# Reading an antibody interface on a putative acetyltransferase

The surface our antibody covers is mostly beta strand, bordered by loops and a little helix, and it mixes hydrophobic side chains with charged ones. It belongs to a putative acetyltransferase from Eubacteriales. Every structure and binding effect we discuss is computed, and none is measured.

Here is the target: MGKGYGRALLQAVVDKLAGMGCRDILLWVLAENERAKRFYEKNGFAESGAYLDDNIGGKALKEVQYVRHVE

Here is the starting antibody Fv: VH: QVQLVQSGGEVKKPGASVKVSCKASGYTLTYGFISWVRQAPGQGLEWMGWIDAFNGRTKYAQKVQGRVSMTIDTHTSTANMELRSLRSDDTAVYYCAKNVVKYSDDGKYAYKGVWGQGTTVTVSS VL: DVVMTQSPLSLPVTLGQPASISCRSSQSLLDSSGDTYLSWFQQRPGQSPRRLIYKVSNRDSGVPDRFSGSGSGTDFTLKISRVEAEDVGVYYCMQRSYSPPTFGGGTKVEIK

Folding the sequences together gives this model.
Amino acid sequence: MGKGYGRALLQAVVDKLAGMGCRDILLWVLAENERAKRFYEKNGFAESGAYLDDNIGGKALKEVQYVRHVE
Amino acid sequence: QVQLVQSGGEVKKPGASVKVSCKASGYTLTYGFISWVRQAPGQGLEWMGWIDAFNGRTKYAQKVQGRVSMTIDTHTSTANMELRSLRSDDTAVYYCAKNVVKYSDDGKYAYKGVWGQGTTVTVSS
Amino acid sequence: DVVMTQSPLSLPVTLGQPASISCRSSQSLLDSSGDTYLSWFQQRPGQSPRRLIYKVSNRDSGVPDRFSGSGSGTDFTLKISRVEAEDVGVYYCMQRSYSPPTFGGGTKVEIK
């Protein structure tokens, strides 16, 4: 029961954006957030190859760009 | 089929500038890095920089910092690299490259690295 | 900058035999996120480079399964299980775990 809720919400968002004419849907994910990365990968998102490296407060923050193409 | 088609070769004198174009065919440039890599005659590959198609943010190799500009024209799906104050050691083949995500019918995806055909720039007195 | 050292510089091979190309980095390519962005490229004579392998061991779309990548940390290998005539060319490793991206010097594969 609980496993399907996040996927259903994501698919509804993807469908709405596609209906608005968006063909490439982008997300930025913290590189260390493996749970989110696995979730998006299971739902058709892939690393684009682009990333952001920021150094905030003496900590390196890396964000990885994910993309899903729709129709 | 996604292709990157580059502008034709050029012969330049030292001190001039060159602009190499890289037109995407089969899709619009909306995500990922467009990378520029060059190869001097008989030499290996050298990274020059990238531009993020999403937001136009760039990063340049230190060797060319201050002499290079990379831009994207989303209307024409074209990436451009301009190299100024040319020297003889800028003689090389210049390539653009991009990672493309290919989707299959079952929702799976695969990656394809796509390279332009190369643009020869010759700098001579 | 991360230095990428390839060996051998030249690799003469017999058709149908395996080939192995080594790439070593000056520091571990395992980044702070737990990823290793190590790629292999093939450049046939007179052609632009073609990516074969990304993230150490994953084949690019359309790359034959006779190509495989392996390794971790600082040591990486590209293997060709059975060399074909079309495999002649120069092979490059490249890392983008750390800025700036850097290439190895290349390994020339040629048929004996």

Numbering runs sequentially along each chain, without a standard antibody scheme. Each trial mutates the best design so far, which we call the template.

## 1. Heavy-chain N99L

We begin in CDR-H3 with N99L, where the asparagine hydrogen-bonds to the backbone of target Ser48. The variant ranks far worse, and its placement on the target becomes uncertain. Leucine's side chain cannot hydrogen-bond, so it probably leaves that backbone without a partner.

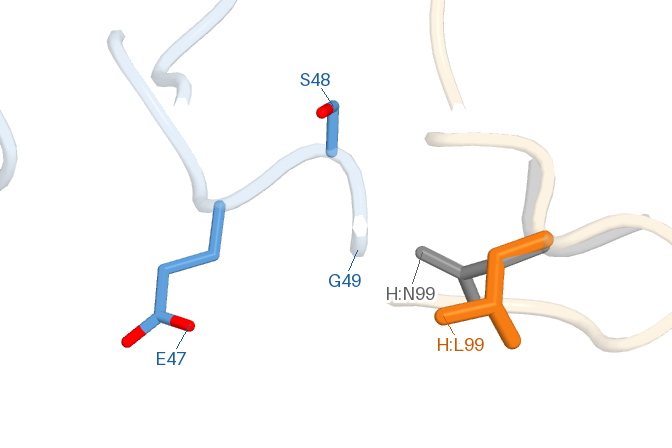
Heavy-chain N99L beside target Glu47, Ser48 and Gly49, with the old side chain gray, the new one orange and the target blue. Dashes in these pictures mark polar contacts in a single prediction; some don't hold up in repeat predictions, and the text doesn't count them.

## 2. Heavy-chain F54L

F54L replaces a CDR-H2 ring that rests on target Leu26. Computed binding goes down, and no reliable pose emerges. Leucine is still hydrophobic, so its shape may be the problem.

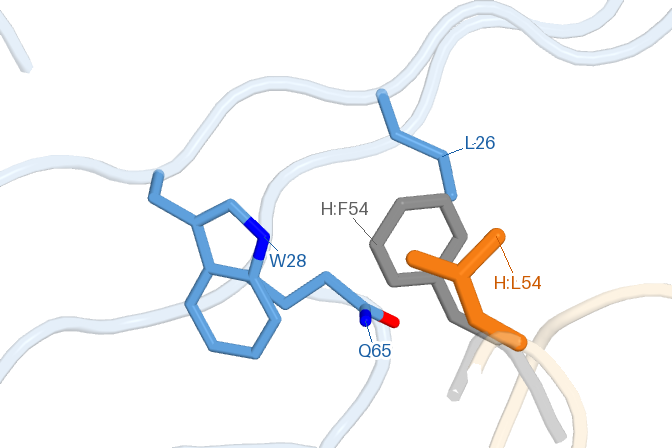
Heavy-chain F54L, laid onto the template's pose, near target Leu26, Trp28 and Gln65.

## 3. Heavy-chain T30S, F54N and Y103W, with light-chain D35Y

This trial combines heavy-chain T30S, F54N and Y103W with light-chain D35Y. In the heavy chain, Thr30 hydrogen-bonds to target Asp24 and Phe54 contacts target Leu26, while Tyr103 lies against target Arg68 and His69 and hydrogen-bonds to the nearby backbone. Light-chain Asp35 pairs with target Lys37 but sits close to the target's acidic Glu34 and Glu47.

The combination ranks better and becomes the template. The serine keeps the bond to Asp24, and the asparagine still reaches Leu26. The tryptophan gives up the backbone bonds and spreads over target Val67, Arg68 and His69. The new tyrosine hydrogen-bonds to target Glu41 and leans on Glu47. Broader packing or reduced repulsion could help, but we cannot credit any one mutation.

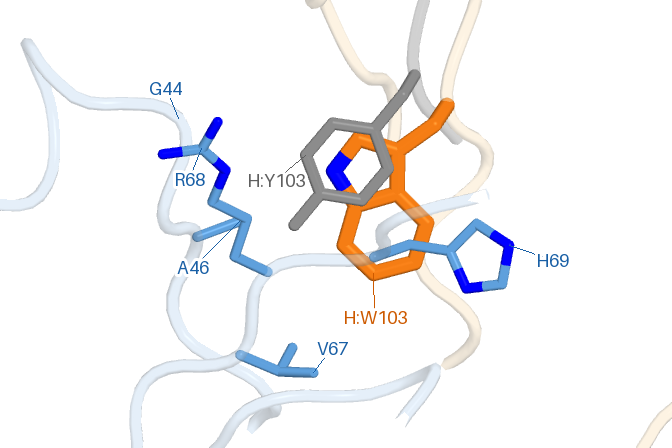
Heavy-chain Y103W with target Gly44, Ala46, Val67, Arg68 and His69.

## 4. Heavy-chain R57K

R57K keeps the charge of a CDR-H2 arginine that lies against target Leu52. The mutation is predicted to impair binding. Lysine hardly reaches the leucine, which suggests that arginine's length and flat tip matter here.

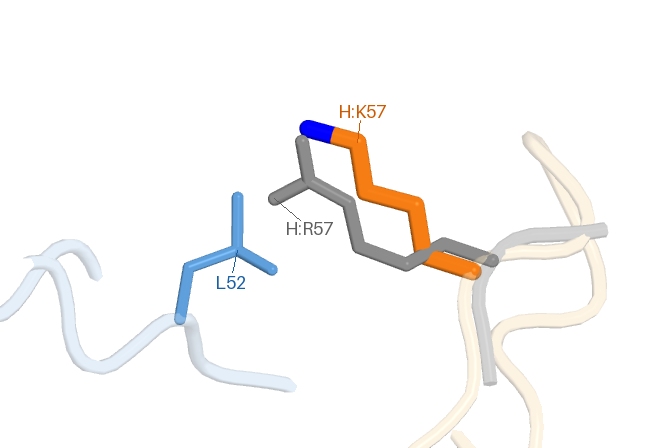
Heavy-chain R57K next to target Leu52.

## 5. Heavy-chain Y109N

In CDR-H3, Y109N removes a ring that covers target Ala46. This is predicted to be neutral, and we keep the template. Asparagine only grazes the alanine, so that contact seems to contribute little.

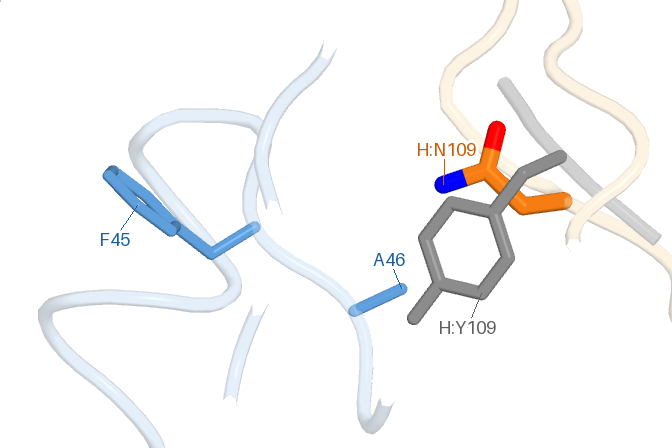
Heavy-chain Y109N beside target Phe45 and Ala46.

## 6. Light-chain Y35E

Y35E puts an acid back in CDR-L1, where the tyrosine meets target Glu41 and Glu47. The variant ranks about the same and is not kept. Glutamate forms a salt bridge with target Lys37 but also approaches Glu34 and Glu47, so attraction and repulsion may roughly cancel.

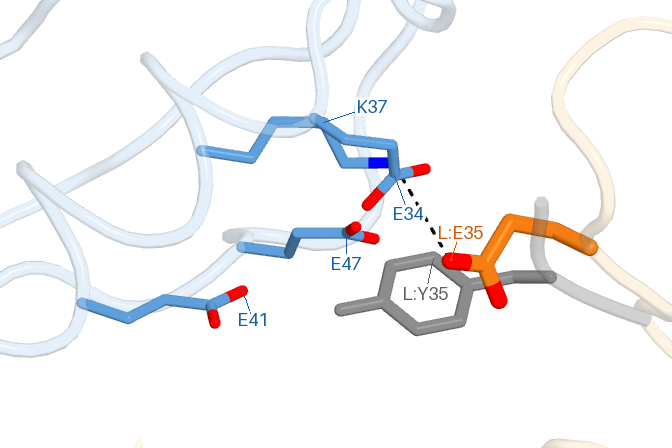
Light-chain Y35E among target Glu34, Lys37, Glu41 and Glu47.

## 7. Heavy-chain W103I

What about W103I, at the CDR-H3 tryptophan lying across target Val67, Arg68 and His69? Computed binding drops sharply, leaving no dependable pose. Tyrosine and tryptophan both fit here, so this patch probably needs a broad aromatic face that isoleucine lacks.

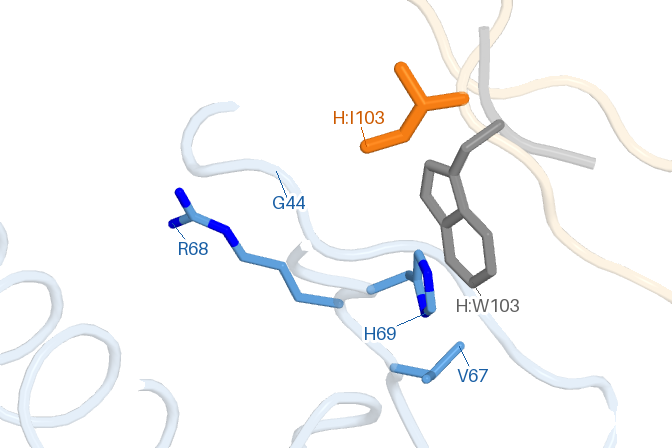
Heavy-chain W103I with target Gly44, Val67, Arg68 and His69.

## 8. Heavy-chain W50P

W50P replaces a CDR-H2 tryptophan that only brushes target Tyr51. Computed binding is essentially unchanged, and the template stays. Proline makes no consistent contact with the target, but there was apparently little to lose.

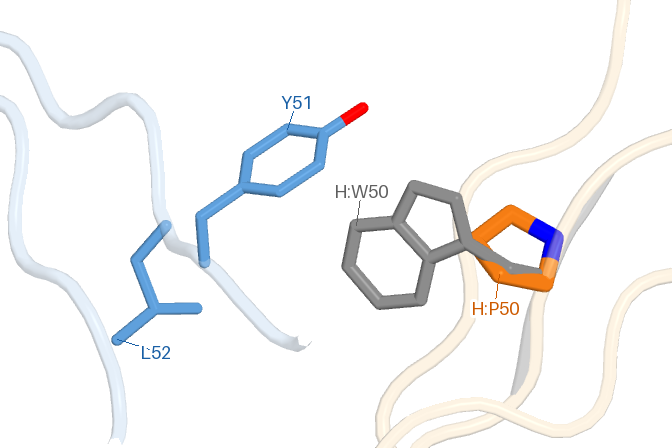
Heavy-chain W50P near target Tyr51 and Leu52.

## 9. Heavy-chain V101Y

V101Y enlarges a CDR-H3 valine in light contact with target Ala46, Glu47 and Val67. It is predicted to be strongly deleterious, and the complex cannot be modelled with confidence. The likeliest explanation is that there is no room for a ring.

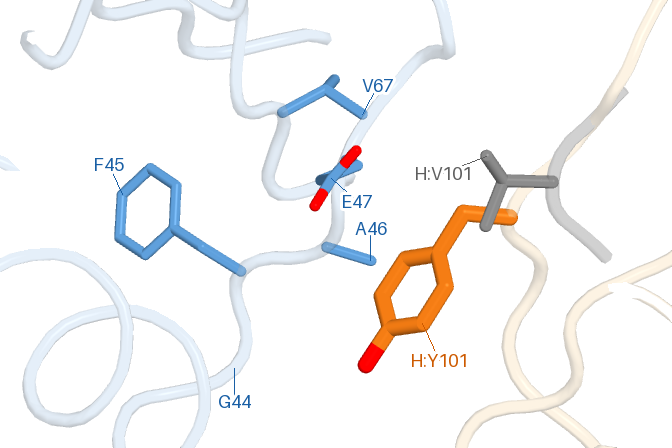
Heavy-chain V101Y beside the target's Gly44 to Glu47 loop and Val67.

## 10. Heavy-chain D52L

D52L changes a CDR-H2 aspartate that just skims target Trp28 and Gln65. It is predicted to improve binding, and we carry it forward. The leucine settles against Trp28, plausibly a better neighbor for that ring than a charged group. Nearby, heavy-chain Trp50 now contacts target Leu52, and heavy-chain Asn54 hydrogen-bonds to target Gln65, although some light-chain contacts are lost.

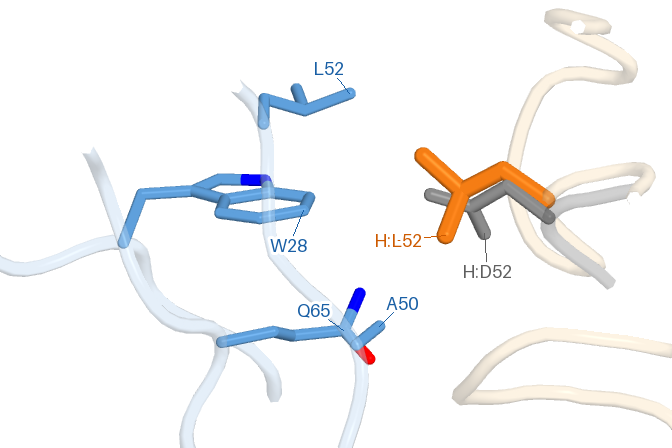
Heavy-chain D52L with target Trp28, Ala50, Leu52 and Gln65.

## 11. Heavy-chain Y31Q and F33H, with light-chain S33A and Y35F

Heavy-chain Y31Q and F33H come together with light-chain S33A and Y35F. In CDR-H1, Tyr31 covers target Leu26, Ser48 and Val67, and Phe33 covers target Ala50 and Tyr51. In CDR-L1, Ser33 touches target Ala31 and Glu32, and Tyr35 now hydrogen-bonds to target Glu34 and Lys37.

This set ranks far worse. The glutamine loses Ser48, the alanine loses Ala31, and the new phenylalanine cannot keep the hydrogen bonds. Light-chain Asp31 also loses its salt bridge to target Lys62. The histidine holds its packing and adds a bond to the Tyr51 backbone, but the losses, which we cannot separate, seem to outweigh that.

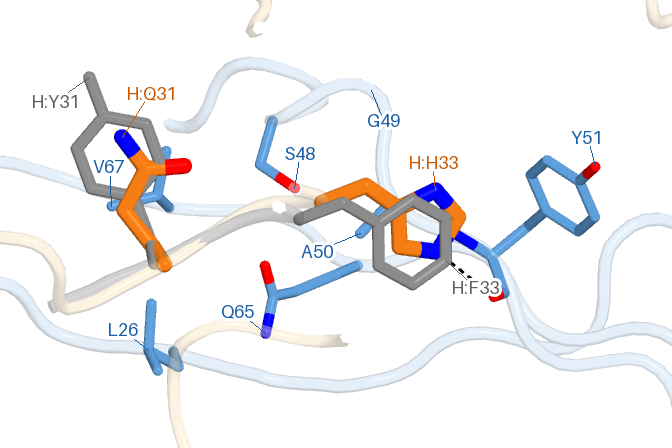
Heavy-chain Y31Q and F33H with target Leu26, Ser48 to Tyr51, Gln65 and Val67.

## 12. Heavy-chain Y31L, G32W, R57N and Y111R

Next come Y31L, G32W, R57N and Y111R. Heavy-chain Tyr31 sits on the target's Leu26 and Val67 patch, and the Gly32 backbone hydrogen-bonds to target Gln65. Heavy-chain Arg57 contacts target Leu52, while Tyr111 rests on target Glu47 and bonds to its backbone.

Computed binding falls steeply, with no trustworthy pose. Tryptophan may not fit where glycine approaches so closely, but any of these mutations could contribute.

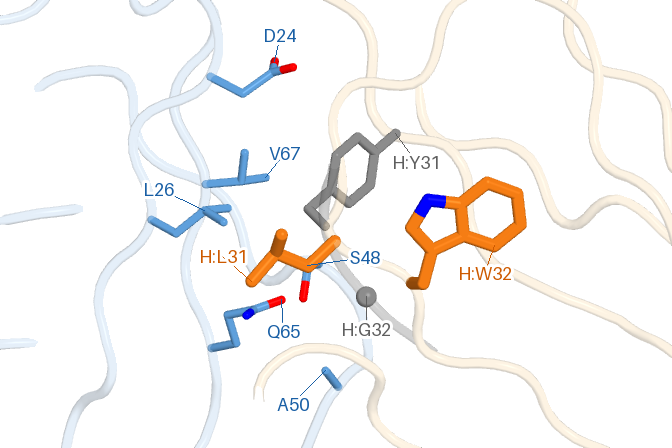
Heavy-chain Y31L and G32W with target Asp24, Leu26, Ser48, Ala50, Gln65 and Val67.

## 13. Heavy-chain Y31D

Y31D alone replaces the ring over target Leu26, Ser48 and Val67. It is predicted to impair binding severely, and the pose becomes uncertain. Aspartate probably leaves this largely hydrophobic patch uncovered while bringing a negative charge near target Asp24.

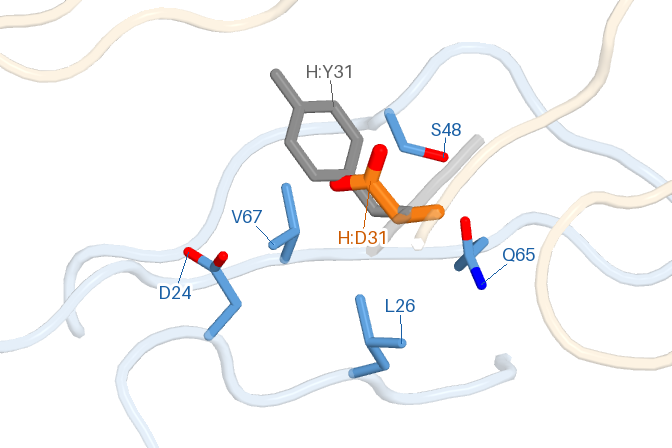
Heavy-chain Y31D near target Asp24, Leu26, Ser48, Gln65 and Val67.

## 14. Heavy-chain Y31T, W50L, Y109F and Y111I

Now we combine Y31T, W50L, Y109F and Y111I. Heavy-chain Tyr31 occupies the same patch, while Trp50, Tyr109 and Tyr111 contact target Leu52, Ala46 and Glu47, respectively.

The variant ranks much worse. The phenylalanine keeps Ala46, but the threonine loses Ser48, the leucine has no stable partner, and the isoleucine loses the backbone bond to Glu47. Smaller side chains probably cover too little surface, though no single one can be blamed.

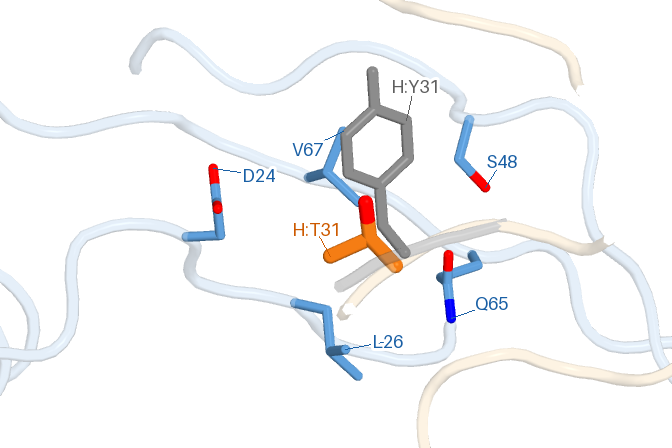
Heavy-chain Y31T with target Asp24, Leu26, Ser48, Gln65 and Val67.

## 15. Light-chain P101F

In CDR-L3, P101F replaces a proline that makes only glancing contact with target Tyr51. The mutation is predicted to be beneficial and enters the template. Phenylalanine's contact with Tyr51 is just as marginal, so the contacts do not explain the gain.

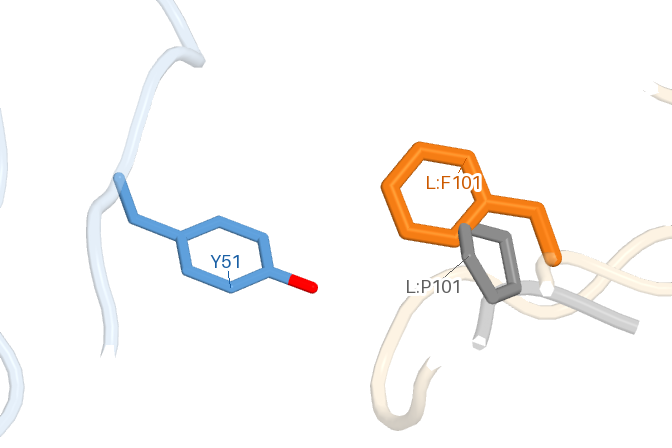
Light-chain P101F near target Tyr51.

## 16. Heavy-chain F33Y

F33Y adds a hydroxyl to the ring on target Ala50 and Tyr51. The predicted effect is neutral, so phenylalanine stays. Tyrosine keeps Ala50 and exchanges packing on Tyr51 for a bond to its backbone, apparently an even trade.

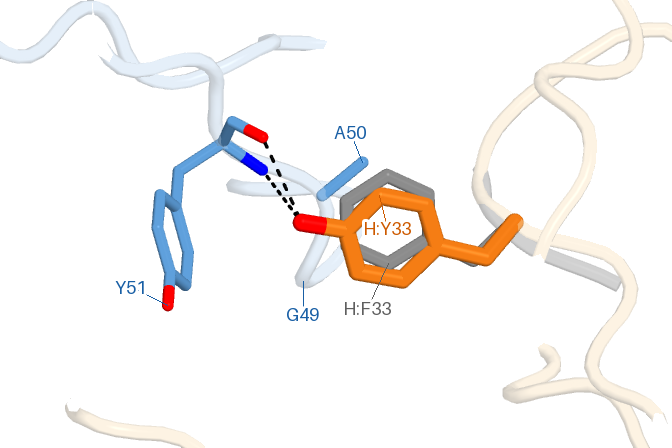
Heavy-chain F33Y against target Gly49, Ala50 and Tyr51.

## 17. Heavy-chain F33Q

F33Q replaces that same ring on target Ala50 and Tyr51 with a flexible amide. Computed binding goes down. Glutamine touches Ala50 and bonds to the Tyr51 backbone just as tyrosine does, so the difference probably lies in the missing ring.

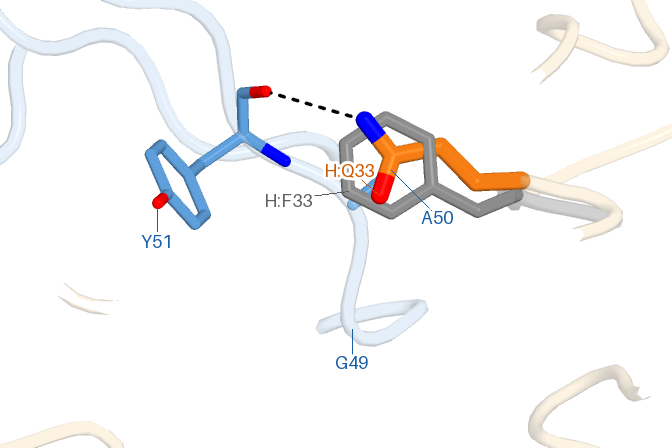
Heavy-chain F33Q against target Gly49, Ala50 and Tyr51.

## 18. Heavy-chain Y31L and G32Q, with light-chain R96E and S97M

Heavy-chain Y31L and G32Q join light-chain R96E and S97M. Heavy-chain Tyr31 contacts target Asp24, Leu26, Ser48 and Val67, and Gly32 bonds to target Gln65. Light-chain Arg96 hydrogen-bonds to target Tyr51 and the Gly49 backbone, while Ser97 scarcely meets Tyr51.

The combination is predicted to be highly deleterious and yields no convincing pose. Losing the tyrosine, crowding the glycine's position or reversing the arginine's charge could each be responsible.

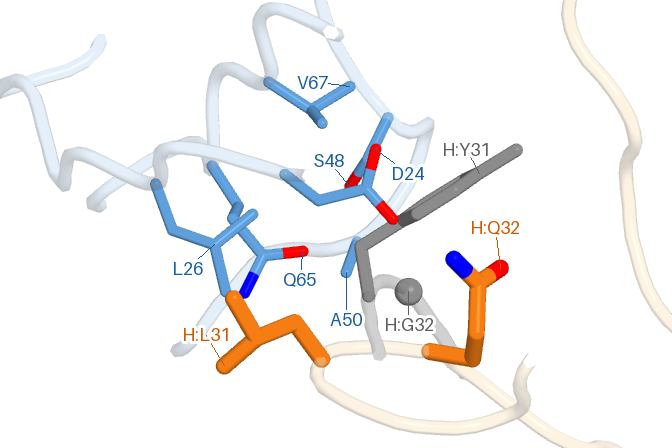
Heavy-chain Y31L and G32Q, laid onto the template's pose, with target Asp24, Leu26, Ser48, Ala50, Gln65 and Val67.

## What this target wants

The best design comes from trial 15 and carries heavy-chain T30S, D52L, F54N and Y103W with light-chain D35Y and P101F. It ranks far better than the start, and its interface is predicted with confidence.

Here is its sequence: VH: QVQLVQSGGEVKKPGASVKVSCKASGYTLSYGFISWVRQAPGQGLEWMGWILANNGRTKYAQKVQGRVSMTIDTHTSTANMELRSLRSDDTAVYYCAKNVVKWSDDGKYAYKGVWGQGTTVTVSS VL: DVVMTQSPLSLPVTLGQPASISCRSSQSLLDSSGYTYLSWFQQRPGQSPRRLIYKVSNRDSGVPDRFSGSGSGTDFTLKISRVEAEDVGVYYCMQRSYSPFTFGGGTKVEIK

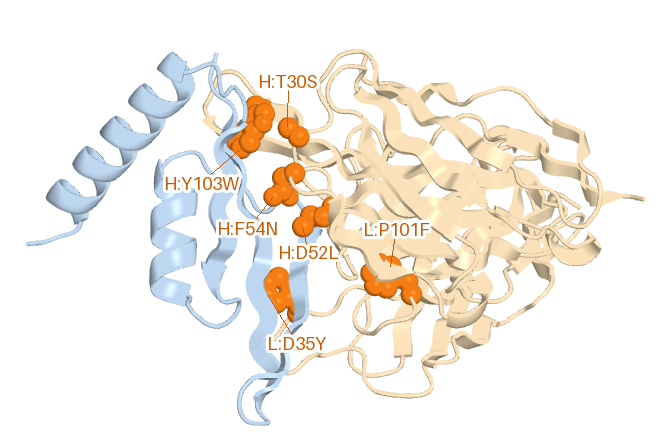
The whole final complex, with the target pale blue, the binder pale orange and the side chains that differ from the start as orange spheres.

The predictions favor aromatic rings at heavy-chain position 31 over target Leu26 and Val67, at 33 over target Ala50 and Tyr51, and at 103 over target Val67 to His69. They also favor heavy-chain Leu52 against target Trp28, heavy-chain Arg57 against target Leu52, and, for unclear reasons, light-chain Phe101.

Along the target's Glu47 to Gly49 backbone, they favor a hydrogen-bonding side chain such as heavy-chain Asn99. Heavy-chain Tyr111 and light-chain Arg96 bond to this stretch too, and heavy-chain Gly32 to target Gln65, though these are changed only in combinations. Heavy-chain 50 and 109 and light-chain 35 tolerate the single mutations tried.

What the predictions advise against is removing those key rings, placing an acid at heavy-chain 31, putting leucine at heavy-chain 54 or 99, or forcing bulk into heavy-chain 101.